Side-chain swaps in an antibody Fv designed against a bacterial monooxygenase

The target is an antibiotic biosynthesis monooxygenase from an Actinomycetes bacterium.

Target sequence: MTIVIRGTLPVRADKRDEAIAAFIAVSEGSESEAGCQVYRFSEDVREPNTFIITEHWDDEAALGGHFQTAHMAAFTSIVGDLLAGAPDVVKYQVSSFGPLHG

The binder, an antibody Fv, faces a mostly helical site and starts from these sequences: VH: EVQLVQSGAEVKKPGSSVKVSCKASGYSFSGHLLSWVRQAPGQGLEWMGEILPIFEATYYAQKFQGRVTITADESTSTAYMELSSLRSEDTAVYYCARKDNDTLHLGYWGQGTLVTVSS VL: NFMLTQPHSVSESPGKTVTISCTRSSGSITAEDVQWYQQRPGSAPTTVIYRNDERPSGVPDRFSGSIDSSSNSASLTISGLKTEDEADYYCQSLDDITGETVFGGGTKLTVL

The predicted pose of the binder on its target:
């Protein structure tokens, strides 16, 4: 069952460039994982320095393996110092997904 | 220096629950995976699950799914493991252990908490 | 999950060399790195080998690790055995399918 993650990460204004570099690095590592379908950071157009992470994983095991990777360890070692507040991360277990077309 | 200090030994009756604490110091608690591993008397090590505190992300061994709950309190740098529906086979020493982010091994372990389940 | 099978016990004399095996039951031993932990009686485990063959600071170079893909196994070799090496030893790797941490069954090393 596909797992979808949606996270909101408020970044400190004085850490913006460092945070973007960290997000790029962890995204490159995560996209190389066999069970990763989507791993994409974006910025909220109404909330400068608030970043949204969208992730699609093949299943729970793929997501579990993701947390064990060297690129996630490198990211989590520093991300707490980049944030202006607590991240808000939710997980969805989806039975199906596809194009929006009717 | 990294330290993991666990709560004291407990004696529990079958069918009850136990909650063991692990207080961390000397590192950035939020950014490291913290695992729980148990060892029954005279037996080997058995991984139960883990938590990444900054995202409150948990992952449990299939064997313990539904019986184990791992939580973390960032304000006190303390992780908790709760095991429910205890039975005599759950008598063990319970360890917390931190994954090292550079080398990815369990480099730091708590002193262990003996949980005895007896009628 | 797969199993990591270790001999239940091994024994050897001081000054000699011992090798402890860790055989993976399904899938490849090379899929994930292998760690080795030492546990003395009454103590928490400590790492002696990580990433198949690397030693943490403070672990003597007489401890070494290796991988044999043909036998689907990892090995811990301890040369120049000392009485303080008497302990239980566990191999460990990540399950590349489930994401779980898997320990071997453990080996009791006796130094006589």
């Amino acid at each position: 069952m596909t797992i979808v993650i949606r996270g909101t990460l408020p970044v400190r204004a004085d850490k913006r460039d460092e945070a973007i570099a960290a997000f790029i690095a962890v995204s490159e590592g995560s996209e190389s994982e066999a069970g990763c379908q989507v791993y994409r950071f974006s910025e909220d157009v109404r909330e400068p320095n608030t970043f949204i992470i969208t992730e699609h994983w093949d299943d729970e095991a793929a997501l579990g393996g993701h947390f064990q990777t060297a690129h996630m360890a490198a990211f989590t070692s520093i991300v707490g110092d980049l944030l202006a507040g607590a991240p808000d991360v939710v997980k969805y277990q989806v039975s199906s997904f596809g194009p929006l077309h009717g | 220096e990294v330290q993991l200090v666990q709560s004291g030994a407990e004696v529990k009756k079958p069918g009850s629950s136990v909650k063991v604490s692990c207080k961390a110091s000397g590192y950035s608690f939020s950014g490291h995976l913290l695992s729980w591993v148990r060892q029954a008397p005279g037996q080997g090590l058995e991984w139960m699950g883990e938590i990444l505190p900054i995202f409150e992300a948990t992952y449990y061994a299939q064997k313990f799914q539904g019986r184990v709950t791992i939580t973390a309190d960032e304000s006190t740098s303390t992780a908790y493991m709760e095991l429910s529906s205890l039975r005599s086979e759950d008598t063990a020493v319970y360890y917390c252990a931190r994954k090292d982010n550079d080398t990815l091994h369990l480099g730091y372990w708590g002193q262990g908490t003996l949980v005895t389940v007896s009628s | 999950n797969f199993m990591l099978t270790q001999p239940h016990s091994v024994s050897e004399s001081p000054g000699k060399t011992v090798t402890i095996s860790c055989t993976r039951s399904s899938g490849s031993i090379t899929a994930e790195d292998v760690q080795w932990y030492q546990q003395r009686p009454g103590s928490a485990p400590t790492t002696v080998i990580y990433r198949n063959d690397e030693r943490p600071s403070g672990v003597p170079d007489r401890f070494s690790g290796s991988i044999d893909s043909s036998s689907n196994s990892a090995s811990l070799t301890i040369s120049g055995l000392k009485t303080e090496d008497e302990a239980d030893y566990y191999c460990q790797s990540l399950d590349d399918i489930t994401g779980e941490t898997v320990f071997g069954g453990g080996t009791k090393l006796t130094v006589l």

Numbering runs sequentially along each chain, without an antibody scheme. Binder residues are marked VH or VL, and unmarked residues belong to the target. The site spans two helical stretches, from Glu60 to Gln68 and from Ala70 to Gly80, joined by Thr69. It also takes in the loop residues Leu83 and Pro87 and the strand residue Val89.

In the starting design, CDR-H2 lies against Gly64, Phe67, Thr76 and Pro87, while CDR-H3 meets Gln68, Ala70, Ala73 and Ser77. CDR-H1 hydrogen-bonds to Thr76, and VH Leu33, VH Glu50 and VL Leu94 also contact Gln68. Each variant is compared with the parent sequence, the best design up to that point. All structures and binding effects described here come from computation, and none has been measured experimentally.

Variant 1. VH His105→Ser, in CDR-H3, is predicted to be advantageous. Neither side chain keeps a stable contact with the target, although elsewhere VH Tyr59 comes to rest against Glu60. The effect may be indirect, as the contacts at the swapped position do not explain it. The serine is carried forward.

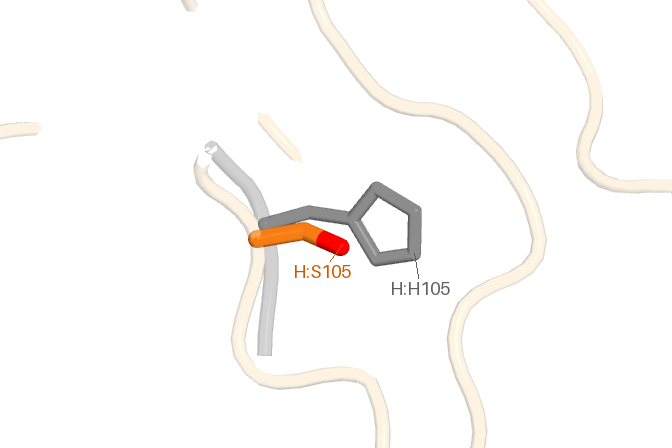
VH His105→Ser, with the old side chain in gray and the new one in orange; target residues, blue in the close-ups, are too distant to appear here. Dashes in these pictures mark polar contacts in a single prediction; the description keeps to bonds found in a majority of the models.

Variant 2. With VH Lys99→Met, also in CDR-H3, predicted binding is improved. The lysine hydrogen-bonds to Gln68, including its backbone, whereas methionine only grazes Phe67 and Ala73. VH Leu104 gains contact with Thr69, and VL Leu94 leaves Gln68. One reading is that stripping water from the charged lysine costs more than its hydrogen bonds repay. Methionine joins the parent sequence.

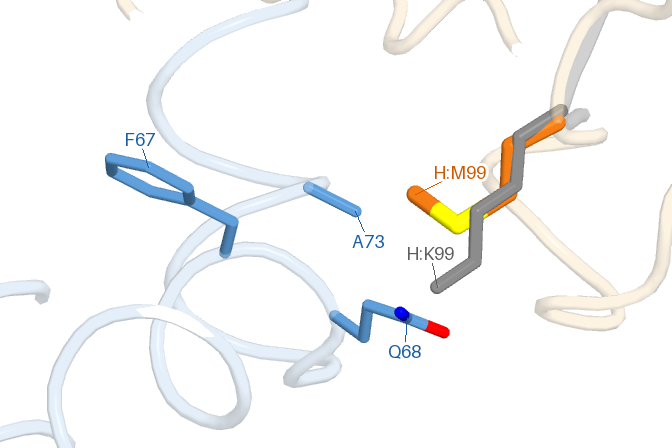
VH Lys99→Met, with target residues Phe67, Gln68 and Ala73.

Variant 3. The CDR-H3 swap VH Leu104→Asp is predicted to be severely damaging. Leucine lies against Thr69 and Ala70, while aspartate merely brushes Gln68. VH Met99 settles against Gln68, but VH Glu50 loses its hydrogen bond there, VH Asn101 loses its bond to the Ala73 backbone, and VH Ile54 leaves Pro87. A short, charged group probably cannot replace leucine's nonpolar surface, and the disturbance seems to spread. Leucine stays.

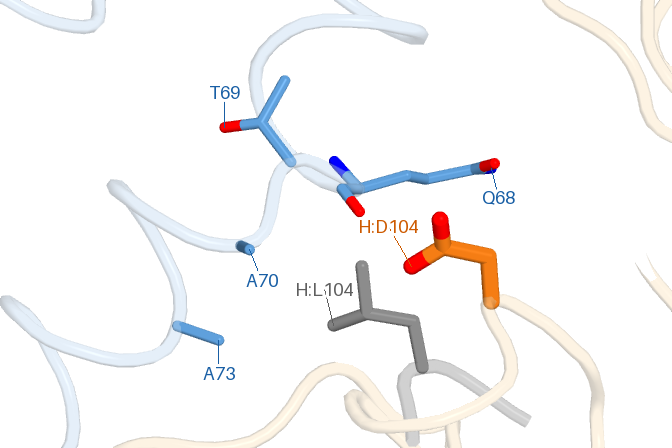
VH Leu104→Asp, with target residues Gln68, Thr69, Ala70 and Ala73.

Variant 4. VH Gly31→Asp, in CDR-H1, leaves predicted binding essentially unchanged. The hydrogen bond to Thr76 survives, as it comes from the binder's backbone. Aspartate adds contact with Thr76 and Ser77, and VH Glu50 fits against Gln68, but VH Phe55 loses Val89 and VH Leu104 loses Thr69. Gains and losses may cancel, and the parent sequence keeps glycine.

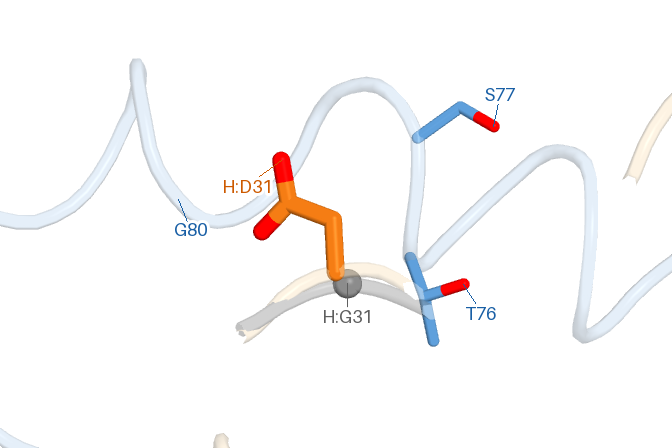
VH Gly31→Asp, with target residues Thr76, Ser77 and Gly80.

Variant 5. In CDR-H3, VH Asp102→Glu is predicted to be tolerated. Neither residue engages the target consistently, so lengthening the side chain while keeping its charge plausibly matters little. The swap is not adopted.

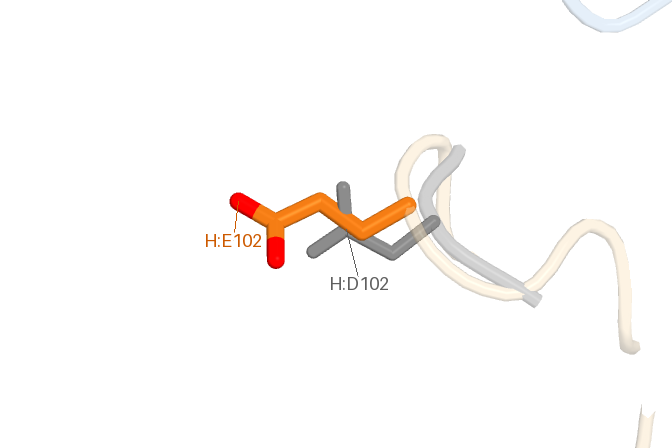
VH Asp102→Glu, with no target residue near enough to be drawn.

Variant 6. After VH Phe55→Asn, in CDR-H2, predicted binding is greatly reduced. The phenyl ring rests on Pro87 and Val89, both nonpolar. The asparagine variant cannot be placed reliably on the target, so its contacts are unknown, but loss of hydrophobic packing is a likely cause. Phenylalanine is retained.

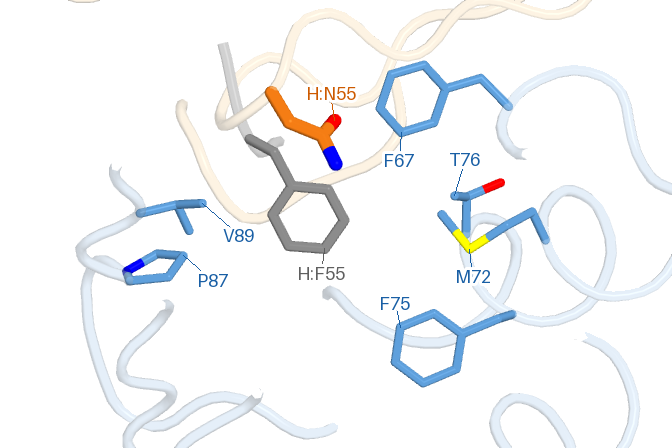
VH Phe55→Asn, with target residues including Phe67, Phe75, Pro87 and Val89.

Variant 7. VL Gly99→Trp, in CDR-L3, is predicted to be tolerated, with no clear gain. Glycine only skims Ala61 and Gln68. Tryptophan hydrogen-bonds to the Ala61 backbone and spreads over Ala61, Gly64, Gly65 and Gln68, and VL Leu94 regains Gln68. However, VH Leu33 loses Gln68 and VH Leu104 loses Thr69, which may offset the added surface. Glycine remains in the parent sequence.

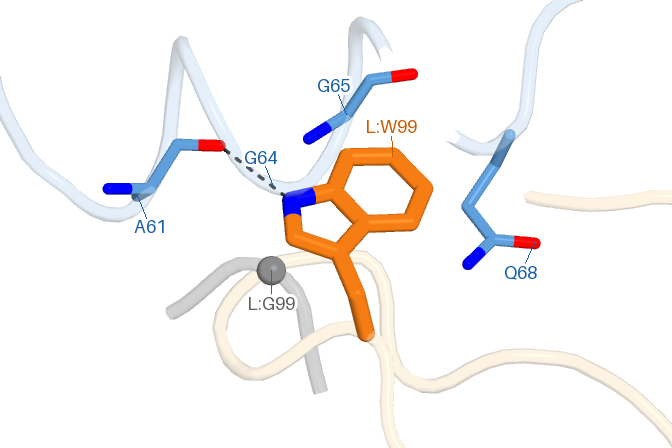
VL Gly99→Trp, with target residues Ala61, Gly64, Gly65 and Gln68.

Variant 8. The CDR-H2 swap VH Ile54→Tyr is predicted to be damaging. Isoleucine contacts Val79 and Pro87, and tyrosine keeps both while reaching Gly80 and Leu83. VH Leu33 also gains packing with Phe67, and VH Glu50 with Gln68. These added contacts do not account for the result, though a bulky ring with a hydroxyl may suit this nonpolar patch less well. Isoleucine stays.

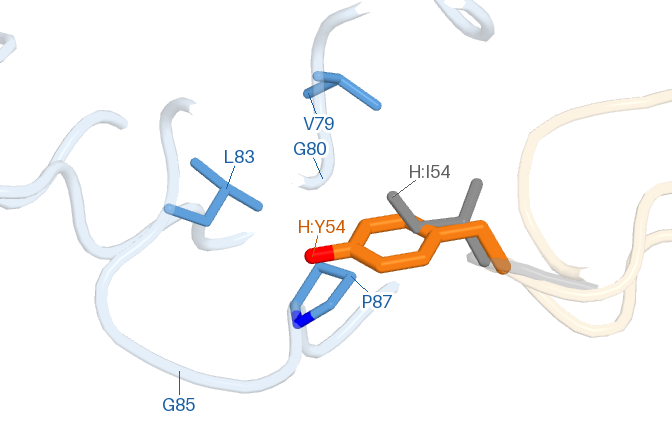
VH Ile54→Tyr, with target residues including Val79, Gly80, Leu83 and Pro87.

Variant 9. With VL Thr98→Asn, in CDR-L3, predicted binding is about the same. Both small polar residues make only glancing contact with Ala61, which suggests a peripheral position. VH Tyr59 picks up Ala61 without evident benefit, and threonine is kept.

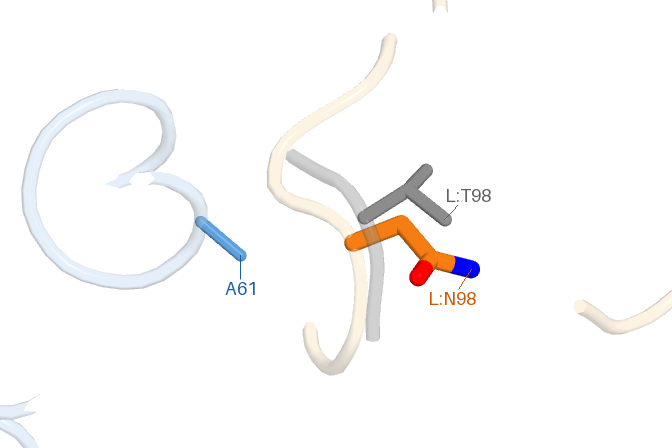
VL Thr98→Asn, with target residue Ala61.

Variant 10. VH Tyr59→Ile, in CDR-H2, reduces predicted binding. Tyrosine lies along Glu60 and Gly64, a helical turn apart. Isoleucine keeps Gly64 but trades Glu60 for Phe67, which VH Leu33 now touches too. A long, flat side chain probably covers this part of the helix better than a short, branched one. The parent sequence keeps tyrosine.

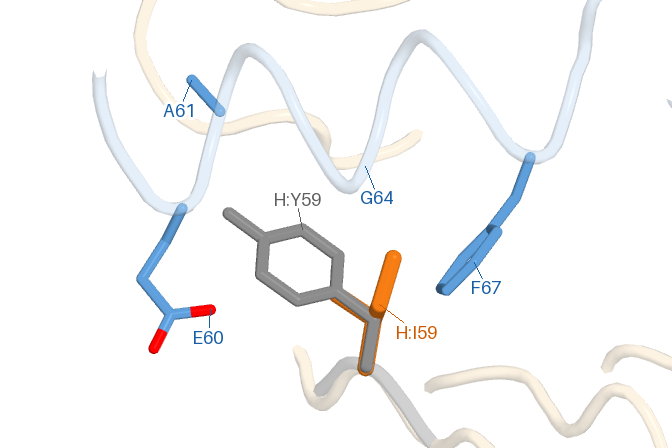
VH Tyr59→Ile, with target residues Glu60, Ala61, Gly64 and Phe67.

Variant 11. In CDR-L3, VL Gly99→Ser is predicted to be advantageous. In place of glycine's faint contacts, serine hydrogen-bonds to the backbone of Ala61 and Gly65, and its own backbone bonds to Gln68. VH Tyr59 gains Ala61, and VL Leu94 returns to Gln68 as VH Leu33 leaves it. Small target residues leave the helix backbone accessible here, which likely suits a compact hydroxyl group. This variant becomes the parent sequence.

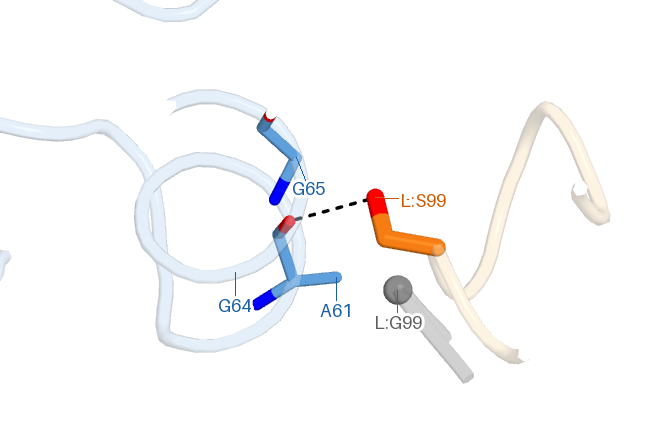
VL Gly99→Ser, with target residues Ala61, Gly64 and Gly65.

Variant 12. VH His32→Leu, in CDR-H1, is predicted to be damaging. Histidine has no lasting target contact and leucine only just reaches Ser77, so the contacts offer no explanation. Histidine is retained.

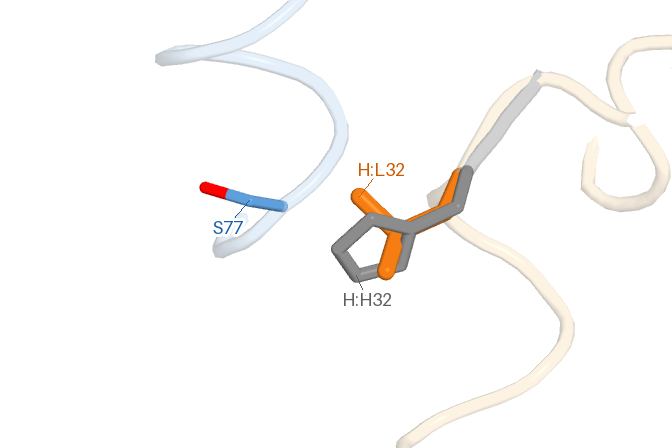
VH His32→Leu, with target residue Ser77.

Variant 13. With VH Asn101→Phe, in CDR-H3, predicted binding is reduced. Asparagine sits against Ala73 and hydrogen-bonds to its backbone and to Ser77. Phenylalanine touches the same residues, but its ring cannot form those bonds, which probably accounts for the decline. Asparagine stays.

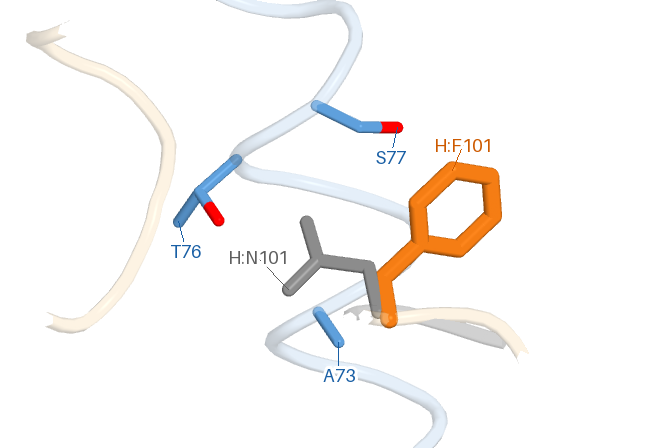
VH Asn101→Phe, with target residues Ala73, Thr76 and Ser77.

Variant 14. The CDR-H2 swap VH Phe55→His is predicted to be strongly damaging. In the current parent sequence the phenyl ring lies on Pro87, whereas histidine contacts Val89 instead. Together with the asparagine variant, this suggests that the position needs a large hydrophobic group and that a smaller, polar aromatic ring is not enough. The swap is dropped.

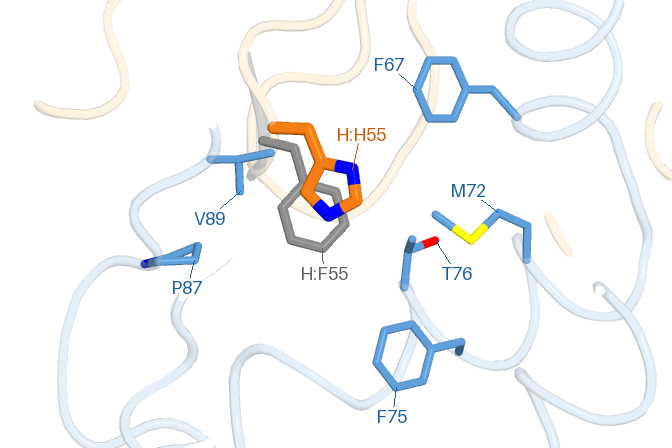
VH Phe55→His, with target residues including Phe67, Phe75, Pro87 and Val89.

Variant 15. VL Ser99→Phe, in CDR-L3, reduces predicted binding. Serine's hydrogen bonds to Ala61, Gly65 and Gln68 give way to simple packing against Gly65, and VH Tyr59 loses Glu60 and Ala61. As tryptophan does no better than glycine here, bulk seems to offer less than serine's close polar fit. Serine is kept.

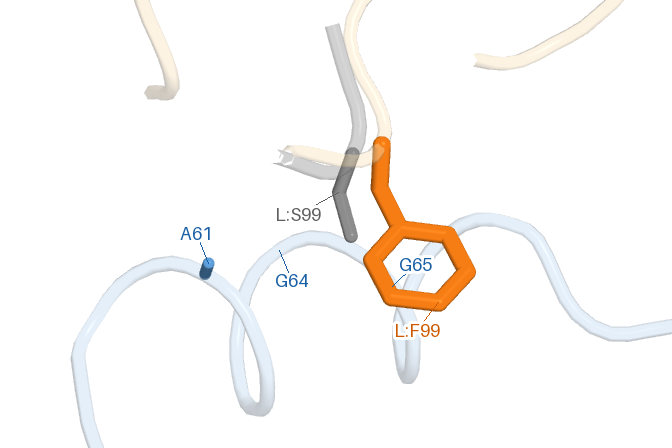
VL Ser99→Phe, with target residues Ala61, Gly64 and Gly65.

Variant 16. After VL Leu94→Phe, in CDR-L3, predicted binding is sharply reduced. Leucine contacts Gln68, and phenylalanine extends to Gly64 and Gly65 as well. Meanwhile VL Ser99 loses its hydrogen bond to the Gly65 backbone, and VH Tyr59 loses Glu60 and Ala61. The larger ring appears to crowd its neighbors off the helix. Leucine remains.

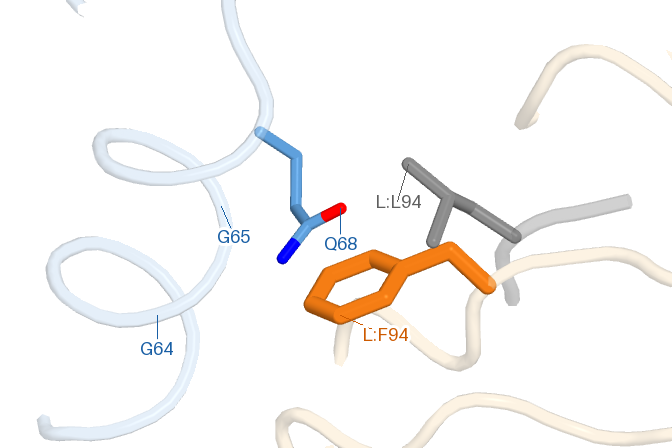
VL Leu94→Phe, with target residues Gly64, Gly65 and Gln68.

The best design overall is variant 11, which carries VH His105→Ser + VH Lys99→Met + VL Gly99→Ser. Its predicted binding is greatly improved over the start, and its interface is modelled with confidence.

Final sequences: VH: EVQLVQSGAEVKKPGSSVKVSCKASGYSFSGHLLSWVRQAPGQGLEWMGEILPIFEATYYAQKFQGRVTITADESTSTAYMELSSLRSEDTAVYYCARMDNDTLSLGYWGQGTLVTVSS VL: NFMLTQPHSVSESPGKTVTISCTRSSGSITAEDVQWYQQRPGSAPTTVIYRNDERPSGVPDRFSGSIDSSSNSASLTISGLKTEDEADYYCQSLDDITSETVFGGGTKLTVL

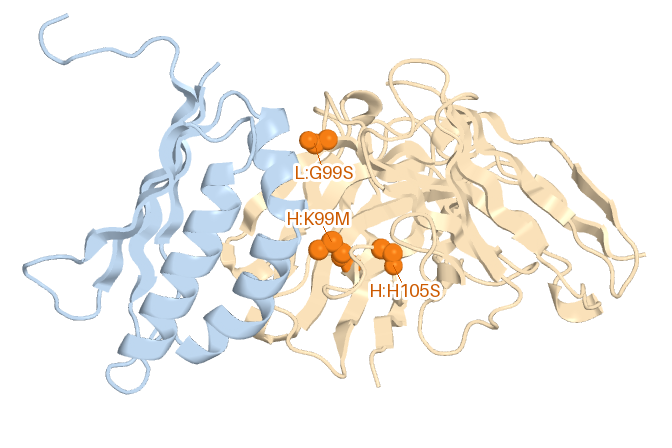
The whole final complex, with the target in pale blue, the binder in pale orange and the side chains that differ from the start as orange spheres.

Against this target, the predictions favor hydrophobic side chains on the nonpolar patches: phenylalanine at VH 55 and isoleucine at VH 54 by Pro87, and leucine at VH 104 by Ala70. Where the helices offer hydrogen bonds, they favor small polar residues, namely serine at VL 99 for Ala61 and Gly65, and asparagine at VH 101 for Ala73 and Ser77. Tyrosine is preferred at VH 59 along Glu60 to Gly64, leucine at VL 94 beside Gln68, and neutral methionine over lysine at VH 99. Serine at VH 105 and histidine at VH 32 are favored despite lacking stable target contacts. VH Glu50, VH Leu52 and VH Ala57 also form part of the interface, but no swap tests them.

The largest predicted losses come from polar or charged residues at VH 55 or VH 104 and from a bulkier ring at VL 94, so these are the first things to avoid. Enlarging VH 54 or giving up the hydrogen bonds at VH 101 or VL 99 is also disfavored. Touching more of the target is not enough to improve predicted binding, so each swap should also be judged by what it does to its neighbors.